A strand-borne tryptophan lies in the binding site studied here on human Neuralized-like protein 4 (NEURL4). The site also includes a histidine, a leucine and an isoleucine in strands, and loops carrying prolines and charged side chains. Its designed partner was an 80-residue minibinder. All structures and outcomes described here were computed, and none came from measurement.

Target sequence: TLEFLENHGKNILLSNGNRTATRVASYNQGIVVINQPLVPQLLVQVRIDFLNRQWTSSLVLGVITCAPERLNFPASACALKRAAWLLRGRGVFHNGLKICEKFGPNLDTCPEGTILGLRLDSSGGLHLHVNGVDQGVAVPDVPQPCHALVDLYGQCEQVTIVNP

Starting binder: SKYRVTIEVEGDPEALKRVALMIRWIAEKLGLKVEIEVKDGKLRITIEGLSEELAKEMAEYLKLLAEDWGLKVEVKIEES

Here is the predicted structure of the unmutated complex.
């Protein structure tokens, strides 16, 4: 069963059998990680439940390729300098370096109710899904094992893991 | 002035292949000219035409990328 790990950002409260993450303070410290590594047959999906539009930036979505259970998370995912492949706004980032200016839709404008998904293809390519529609390959080869990560940043105050 | 980053990488042959393809892909996305060659069982990757700041960032980035694939890596930055 997919759940968020108990190791998470300090402003996160887990609920709903650890399938819902809520950022209960500030604008950051909201990193959560899915408990099972990605495999080609697994589509990890989260629904954006609640946004606060007073902030200009929203959630970051991606994967980490290091063991997540005892990782010390920074205040934001984009401060990760190792083992992280991230989607933020329209950009793709790896270990702090923006490697693609435009991929898929702008995450900063996704409304409440949007379902965002991540999966690996058979070649290790990382795919983004938006409301069930495959946006293509964001990163062609991600080291395995890797885990899906959501940073409830800025606008994004609550997400829930949903089934495909 | 322009800078050049060279890395030499050794380790598991499959990991070397995947890292080389990933680095070529990243360089293409960033509009950077990359040369990749195999010499004495090691992979040598050279990226040219970098500003000093980008060369430092790229060197650190490439080192960590290779290490994430379990490879031994040496990195050199040169003014070119």
């Amino acid at each position: 069963t997919l759940e968020f790990l108990e190791n998470h950002g300090k402003n996160i409260l887990l609920s709903n059998g650890n399938r819902t993450a809520t950022r209960v303070a500030s604008y950051n410290q909201g990193i959560v990680v899915i408990n099972q590594p990605l495999v080609p047959q697994l589509l990890v999906q989260v629904r954006i439940d609640f946004l606060n539009r007073q902030w200009t930036s929203s959630l970051v979505l991606g994967v980490i390729t290091c063991a997540p259970e005892r990782l010390n998370f920074p205040a934001s995912a984009c401060a990760l300098k190792r083992a992280a492949w991230l989607l933020r706004g329209r950009g793709v980032f790896h270990n702090g370096l923006k490697i693609c200016e435009k991929f898929g839709p702008n995450l900063d404008t996704c409304p409440e109710g949007t379902i965002l998904g991540l999966r690996l293809d058979s070649s290790g390519g990382l795919h983004l899904h938006v409301n069930g529609v495959d946006q293509g390959v964001a990163v062609p080869d991600v080291p395995q094992p890797c885990h899906a990560l959501v940073d409830l940043y800025g606008q994004c105050e609550q997400v829930t893991i949903v089934n495909p | 002035s322009k800078y050049r980053v060279t890395i030499e990488v050794e380790g598991d042959p499959e990991a070397l292949k995947r890292v080389a393809l990933m680095i070529r892909w990243i360089a293409e996305k960033l509009g950077l000219k990359v040369e990749i060659e195999v010499k004495d069982g090691k992979l040598r990757i050279t990226i040219e035409g970098l500003s000093e700041e980008l060369a430092k960032e790229m060197a650190e980035y490439l080192k960590l990328l290779a290490e994430d694939w379990g490879l031994k890596v040496e990195v050199k930055i040169e003014e070119s």

The starting binder faced the target with two helices. In helix 1, M22 lay against the target's tryptophan, W85, and its P140 and D141, while R18 formed a salt bridge with that aspartate. Binder W25, I26 and L30 gathered around target I99, with W25 also reaching target P140. In helix 2, Y61 hydrogen-bonded to target H94 and rested against target H94, N95 and L97. Binder D68 paired with target R82, and W69 covered target D141 and P143.

Each variant was made from, and compared with, the best design up to that point, called the parent sequence. Mutations always refer to the binder.

## Variant 1: K29R+M58L

In the model, binding after K29R+M58L moved downward relative to the parent sequence. In helix 1, K29 had only grazed target I99, whereas the arginine lay against target C100. Position 58 in helix 2 stayed at the fringe of target L97 with either side chain. These contacts did not explain the decline, and the pair was discarded.

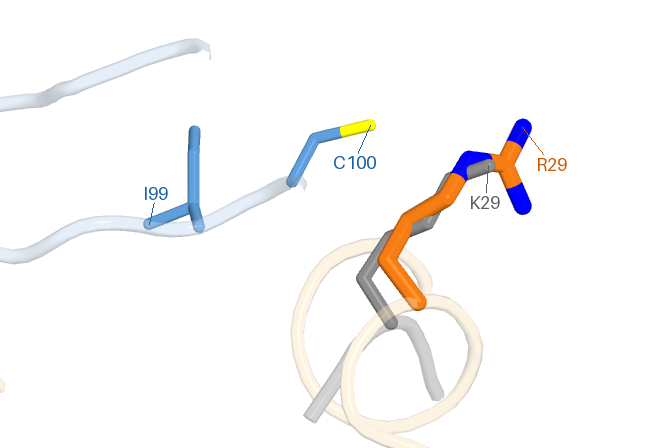
Binder mutation K29R beside target I99 and C100, with the old side chain in gray, the new one in orange and the target's residues in blue. The close-ups each come from a single predicted structure, whose polar contacts are dashed; a bond that most other predictions lack is treated as absent in the text.

## Variant 2: M58L+W69F

The set M58L+W69F was predicted to underperform the parent sequence by a wide margin. The binder could not be placed reliably, so no new contacts could be assigned. Phenylalanine keeps an aromatic ring but offers less surface than the tryptophan that had covered target D141 and P143. This was a plausible cause, although M58L came with it. Neither mutation was kept.

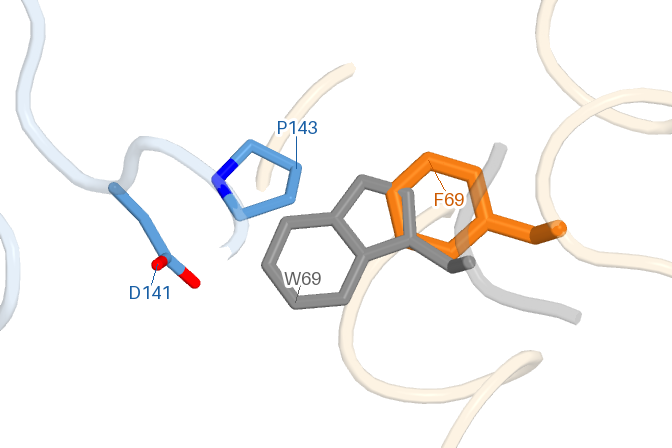
Binder mutation W69F with target D141 and P143.

## Variant 3: M58L+L64I

The M58L+L64I variant showed better predicted binding and became the parent sequence. In helix 2, L64 had merely brushed target K81, R82 and N95, whereas I64 settled against that arginine. Isoleucine branches closer to the backbone, which may have suited the aliphatic part of target R82 in this setting. Binder L58 remained marginal to target L97, and L30 loosened from target I99. The contributions of the two mutations were not separated.

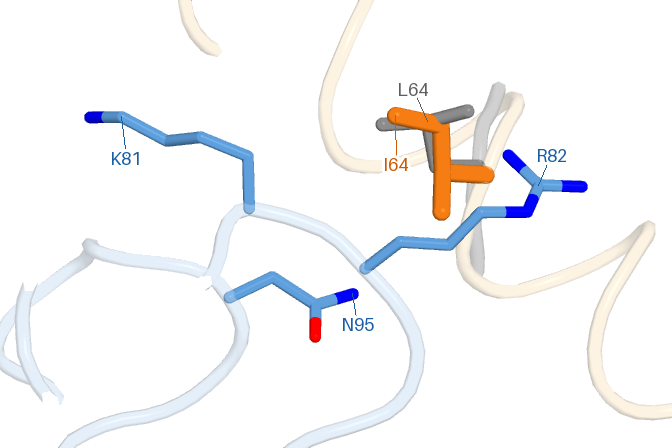
Binder mutation L64I with target K81, R82 and N95.

## Variant 4: L30M+L58M+K63A+D68E+S80E

After L30M+L58M+K63A+D68E+S80E, modelled binding fell below that of the parent sequence. The flexible M30 in helix 1 reached target L97 and I99, which leucine had only skimmed. Binder E68 kept the aspartate's hydrogen bond to the backbone of target A83 and added one to target N95, but gave up the salt bridge with target R82. Position 58 stayed peripheral, and positions 63 and 80 made no lasting contact.

Elsewhere, binder W25 gained target V139, while binder K29, L65 and W69 lost their packing against target I99, H94 and D141, respectively. The losses may have outweighed the gains, and the set was dropped.

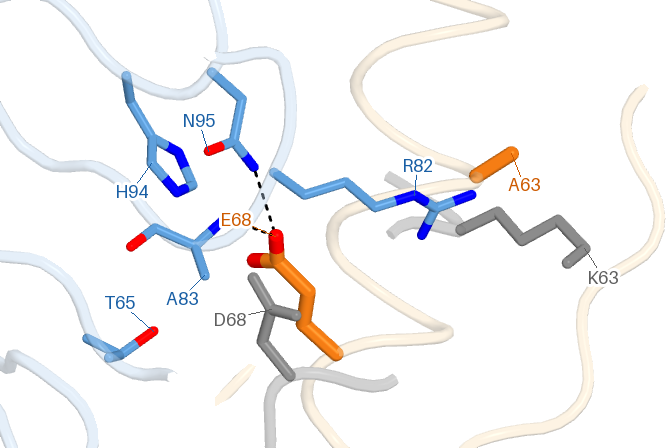
Binder mutations D68E+K63A with target T65, R82, A83, H94 and N95.

## Variant 5: M22L+I64L

The pair M22L+I64L underperformed the parent sequence in the prediction and was not retained. Where M22 had spanned target W85, P140 and D141, the shorter leucine met only the tryptophan, and L64 let go of target R82. Binder R18 gained target P143, K29 shifted from target I99 to C100, and L65 and W69 again lost target H94 and D141, respectively. Thinner packing along both helices offered a possible explanation, though neither mutation could be blamed alone.

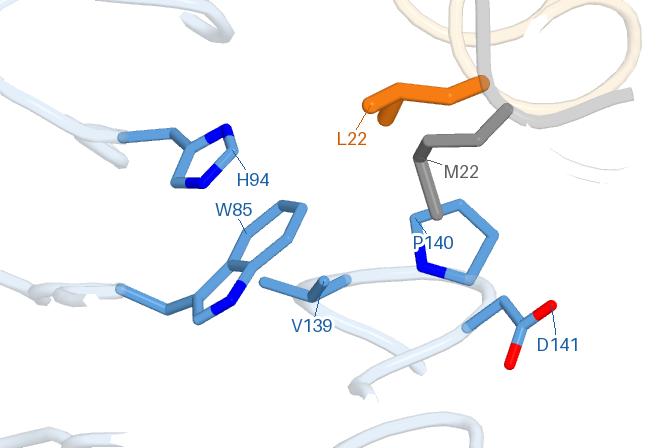
Binder mutation M22L with target W85, H94, V139, P140 and D141.

## Variant 6: M22L+L30M+V34L+L58M+D68E

The M22L+L30M+V34L+L58M+D68E variant showed stronger computed binding, and the whole set was carried forward. Binder L22 held target W85 and P140, though not D141, and M30 closed onto target L97 and I99. Binder E68, one methylene longer than aspartate, exchanged the salt bridge with target R82 for hydrogen bonds to target H94 and N95 while keeping the one to the A83 backbone. Position 34 in strand 2 made no steady contact, and M58 stayed marginal. Binder L65 gained target W85 as K29 loosened from target I99.

Every mutation here except V34L had already appeared in a losing variant, which suggested that their value depended on the combination.

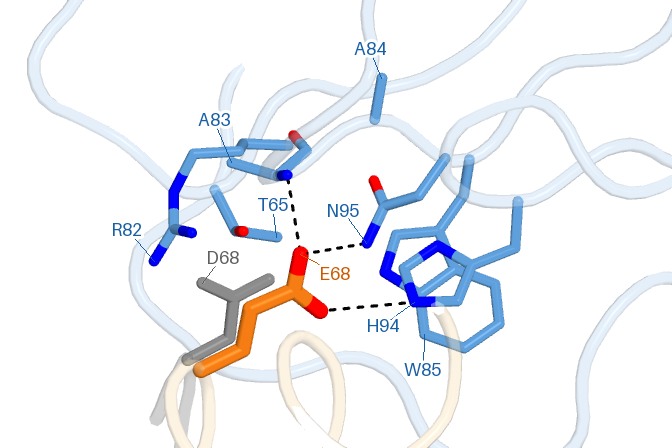
Binder mutation D68E among target residues including R82, A83, W85, H94 and N95.

## Variant 7: L22Y+W25V+K29L+E68I+W69V

According to the model, binding after L22Y+W25V+K29L+E68I+W69V dropped sharply from that of the parent sequence, which was retained. No dependable arrangement of the complex emerged. Small valines replaced the tryptophans that had covered target I99 and P140 (W25) and target D141, V142 and P143 (W69). Isoleucine could not supply the side-chain hydrogen bonds of binder E68, and tyrosine added bulk where L22 had met target W85. Any of these changes could have contributed.

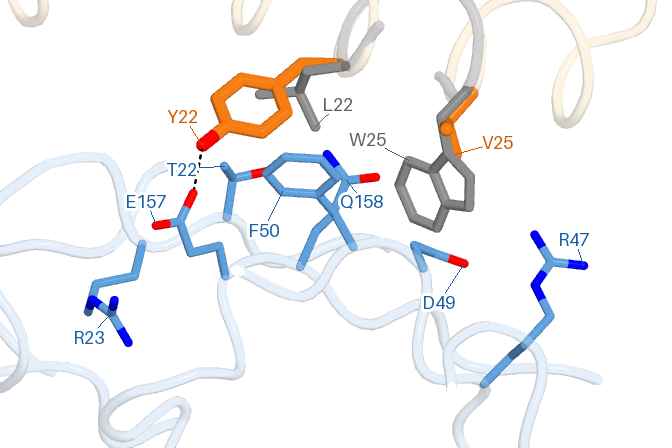
Binder mutations L22Y+W25V, with the old binder laid onto the new pose, alongside target T22, R23, R47, D49, F50, E157 and Q158.

## Variant 8: L22N+W25F+Y61Q+E68Y

The set L22N+W25F+Y61Q+E68Y was predicted to fall far short of the parent sequence and was discarded. The binder's placement was again uncertain, leaving only the old contacts to reason from. Asparagine put a polar amide where leucine had met target W85 and P140, and phenylalanine shrank the ring at position 25. Glutamine removed the aromatic face lying over target H94, N95 and L97, while a bulky tyrosine replaced the hydrogen-bonding E68. Both helices probably lost their fit.

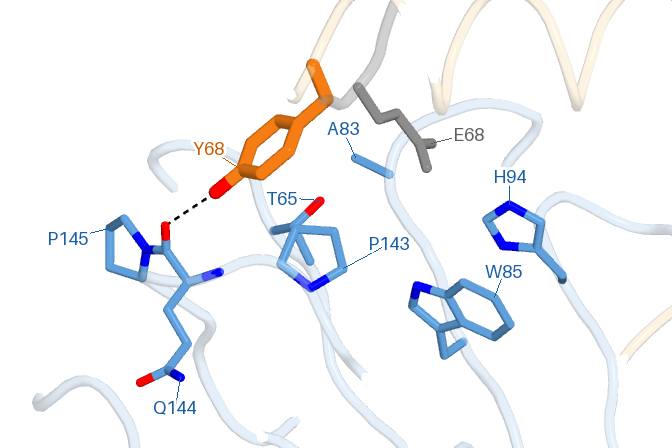
Binder mutation E68Y with target residues including A83, W85, H94 and P143.

## Variant 9: E14R+R18Y+L21R+L34V+I64L

The E14R+R18Y+L21R+L34V+I64L variant showed improved binding in the model and became the parent sequence. The salt bridge with target D141 passed along helix 1 from position 18 to R21, where leucine had made no steady contact. The new Y18 hydrogen-bonded to the backbone of target D141 and lay against that residue and target P143. Engaging this loop through both charge and backbone plausibly helped, although these mutations were not tested apart.

Positions 14 and 34 stayed off the interface, and L64 traded packing on target R82 for a glancing contact with target K81. Binder E57 and M58 gained target L97, and E68 came against target R82. Binder L22, M30 and L65 lost target P140, L97 and W85, respectively.

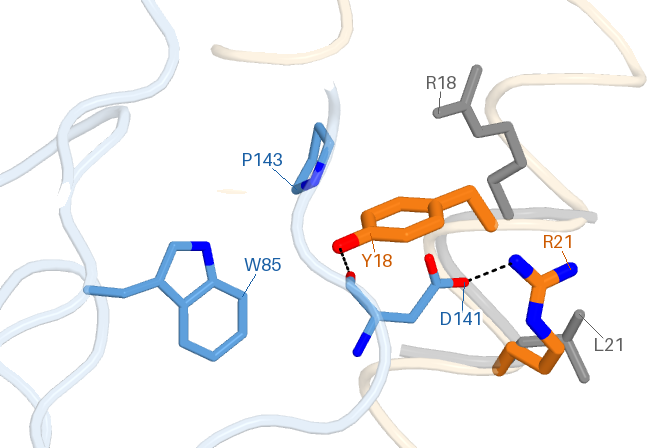
Binder mutations R18Y+L21R with target W85, D141 and P143, the old binder superposed on the new pose.

## Variant 10: R14E+G31R

After R14E+G31R, predicted binding moved neither clearly up nor down, and the parent sequence stood. Neither position 14 in helix 1 nor position 31 in a loop engaged the target, before or after the changes in charge. Binder W25 gained contact with target W85, to no evident benefit.

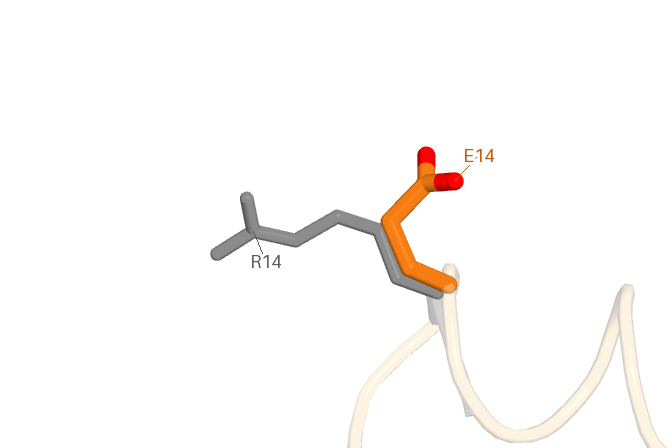
Binder mutation R14E, with no target residue near enough to be drawn.

## Variant 11: D40G+G41N

The pair D40G+G41N roughly matched the parent sequence in the prediction and was not adopted. It shifted a glycine and removed a negative charge in a binder loop outside the interface. Binder W25 picked up target V139, with little apparent consequence.

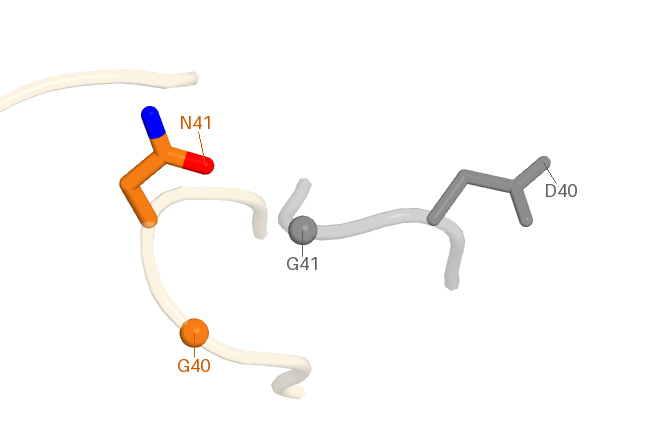
Binder mutations D40G+G41N, with the old binder laid onto the new pose and no target residue within drawing range.

## Variant 12: K2E+K63E

The K2E+K63E variant showed essentially unchanged computed binding, so the parent sequence remained. Both charge reversals, one near the amino terminus and one in helix 2, fell at positions without lasting target contact. Binder M30 lost its packing against target I99 at no clear cost.

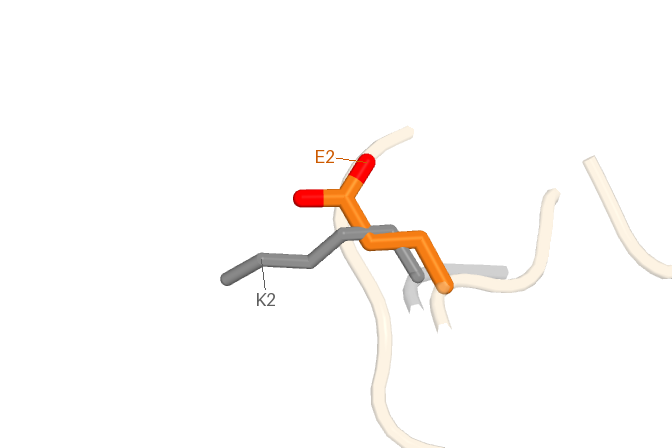
Binder mutation K2E, too far from the target for any of its residues to appear.

## Variant 13: R14E+G31R+K63E

In the model, binding after R14E+G31R+K63E rose above that of the parent sequence, and all three mutations were kept. None of these positions contacted the target steadily in either form, so contacts did not explain the gain. Each mutation had already appeared in a neutral variant. Together they may have altered the binder's charge distribution or helix stability favorably, but this remained conjecture.

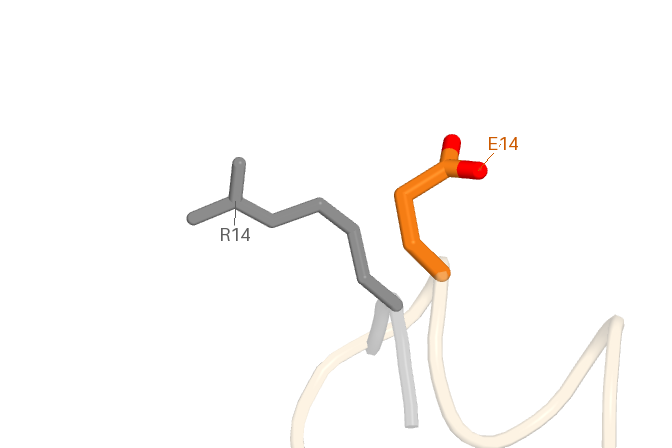
Binder mutation R14E, with no target residue close enough to show.

## Variant 14: V34L+I47L+K56E+E79L+S80E

The set V34L+I47L+K56E+E79L+S80E was predicted to outperform the parent sequence slightly and replaced it. It combined conservative exchanges in strands 2 and 3, a charge reversal in helix 2 and changes at the carboxyl terminus, all without steady target contact. Binder W25 gained target W85, but the same contact had brought no advantage in variant 10, so the small improvement had no clear structural cause.

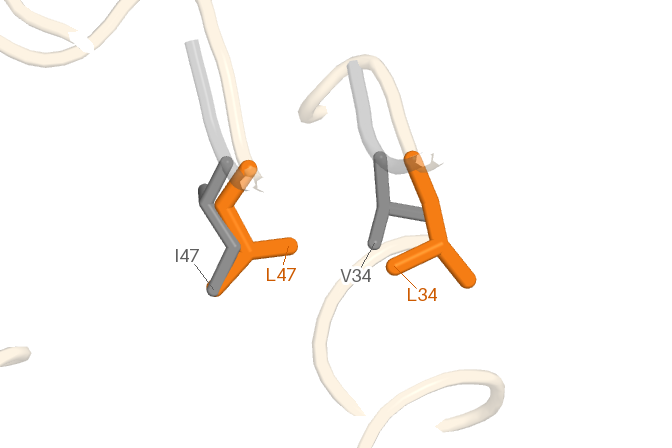
Binder mutations V34L+I47L, with no target residue near enough to include.

## Variant 15: W69V

The W69V variant showed far poorer predicted binding and was rejected. Binder W69 had rested against target P143, whereas valine made no stable contact. The effect reached helix 1, where Y18 lost its hydrogen bond to the backbone of target D141, W25 exchanged target W85 for V139, and K29 lost target I99.

This single mutation isolated the importance of position 69. A broad indole suits the ring of a proline, and it probably steadied the placement of the whole binder. That reading also fitted variants 2 and 7, in which this tryptophan was replaced.

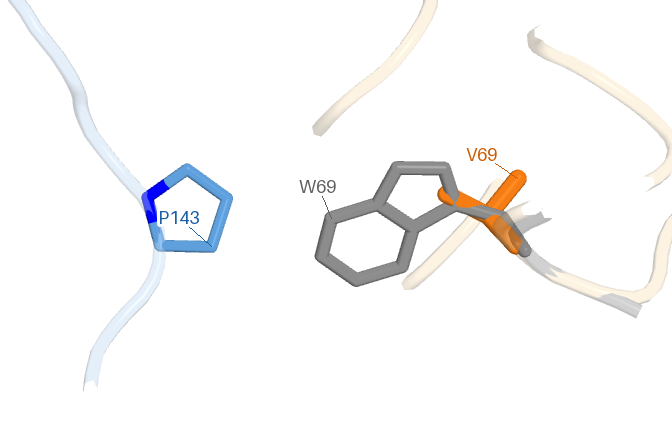
Binder mutation W69V with target P143.

## Variant 16: S1M+K2E+E56K

After S1M+K2E+E56K, modelled binding stayed about level with that of the parent sequence, and the mutations were not kept. Neither the amino-terminal residues nor position 56 in helix 2 held the target before or after, consistent with tolerance at these sites.

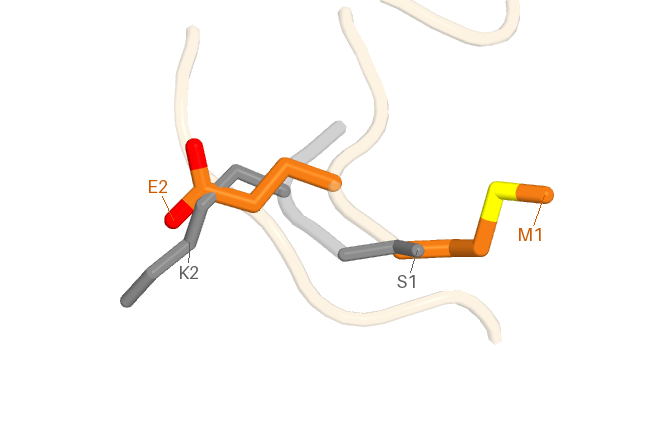
Binder mutations S1M+K2E, with no target residue close enough to be drawn.

## The resulting design and the site's preferences

Variant 14 was the best design overall. It was predicted to bind far better than the starting binder, and its interface was modelled with confidence. Its net changes were R18Y+L21R+M22L+L30M+G31R+V34L+I47L+K56E+K63E+D68E+E79L+S80E.

Final binder: SKYRVTIEVEGDPEALKYVARLIRWIAEKMRLKLEIEVKDGKLRITLEGLSEELAEEMAEYLELLAEEWGLKVEVKIELE

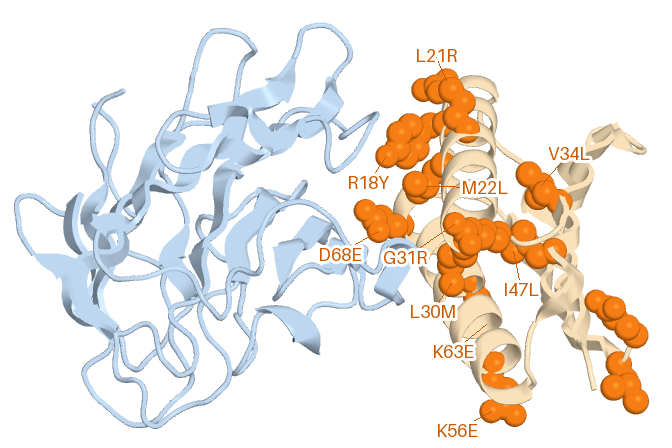
The whole final complex, with the target in pale blue, the binder in pale orange and side chains that differ from the start as orange spheres.

The predictions most clearly favored tryptophan at binder position 69, against target P143. Support for the other positions came from combined mutations and recurring contacts. In helix 1, the favored arrangement placed tyrosine at 18 and arginine at 21 to engage the backbone and charge of target D141. It covered target W85, I99 and P140 with nonpolar surface from binder L22, W25, I26 and M30, joined by K29. In helix 2, it kept the aromatic, hydrogen-bonding Y61 over target H94, N95 and L97, with binder E57 and M58 also against that leucine. Glutamate at 68 supplied hydrogen bonds to target N95 and the backbone of target A83.

The predictions disfavored smaller side chains at binder position 69, as well as combinations that shrank W25 or removed the Y61 ring while placing polar groups at 22 and uncharged bulk at 68. Changes confined to positions outside the interface were neutral or helpful, making those the safer places to vary while the aromatic contacts stayed intact.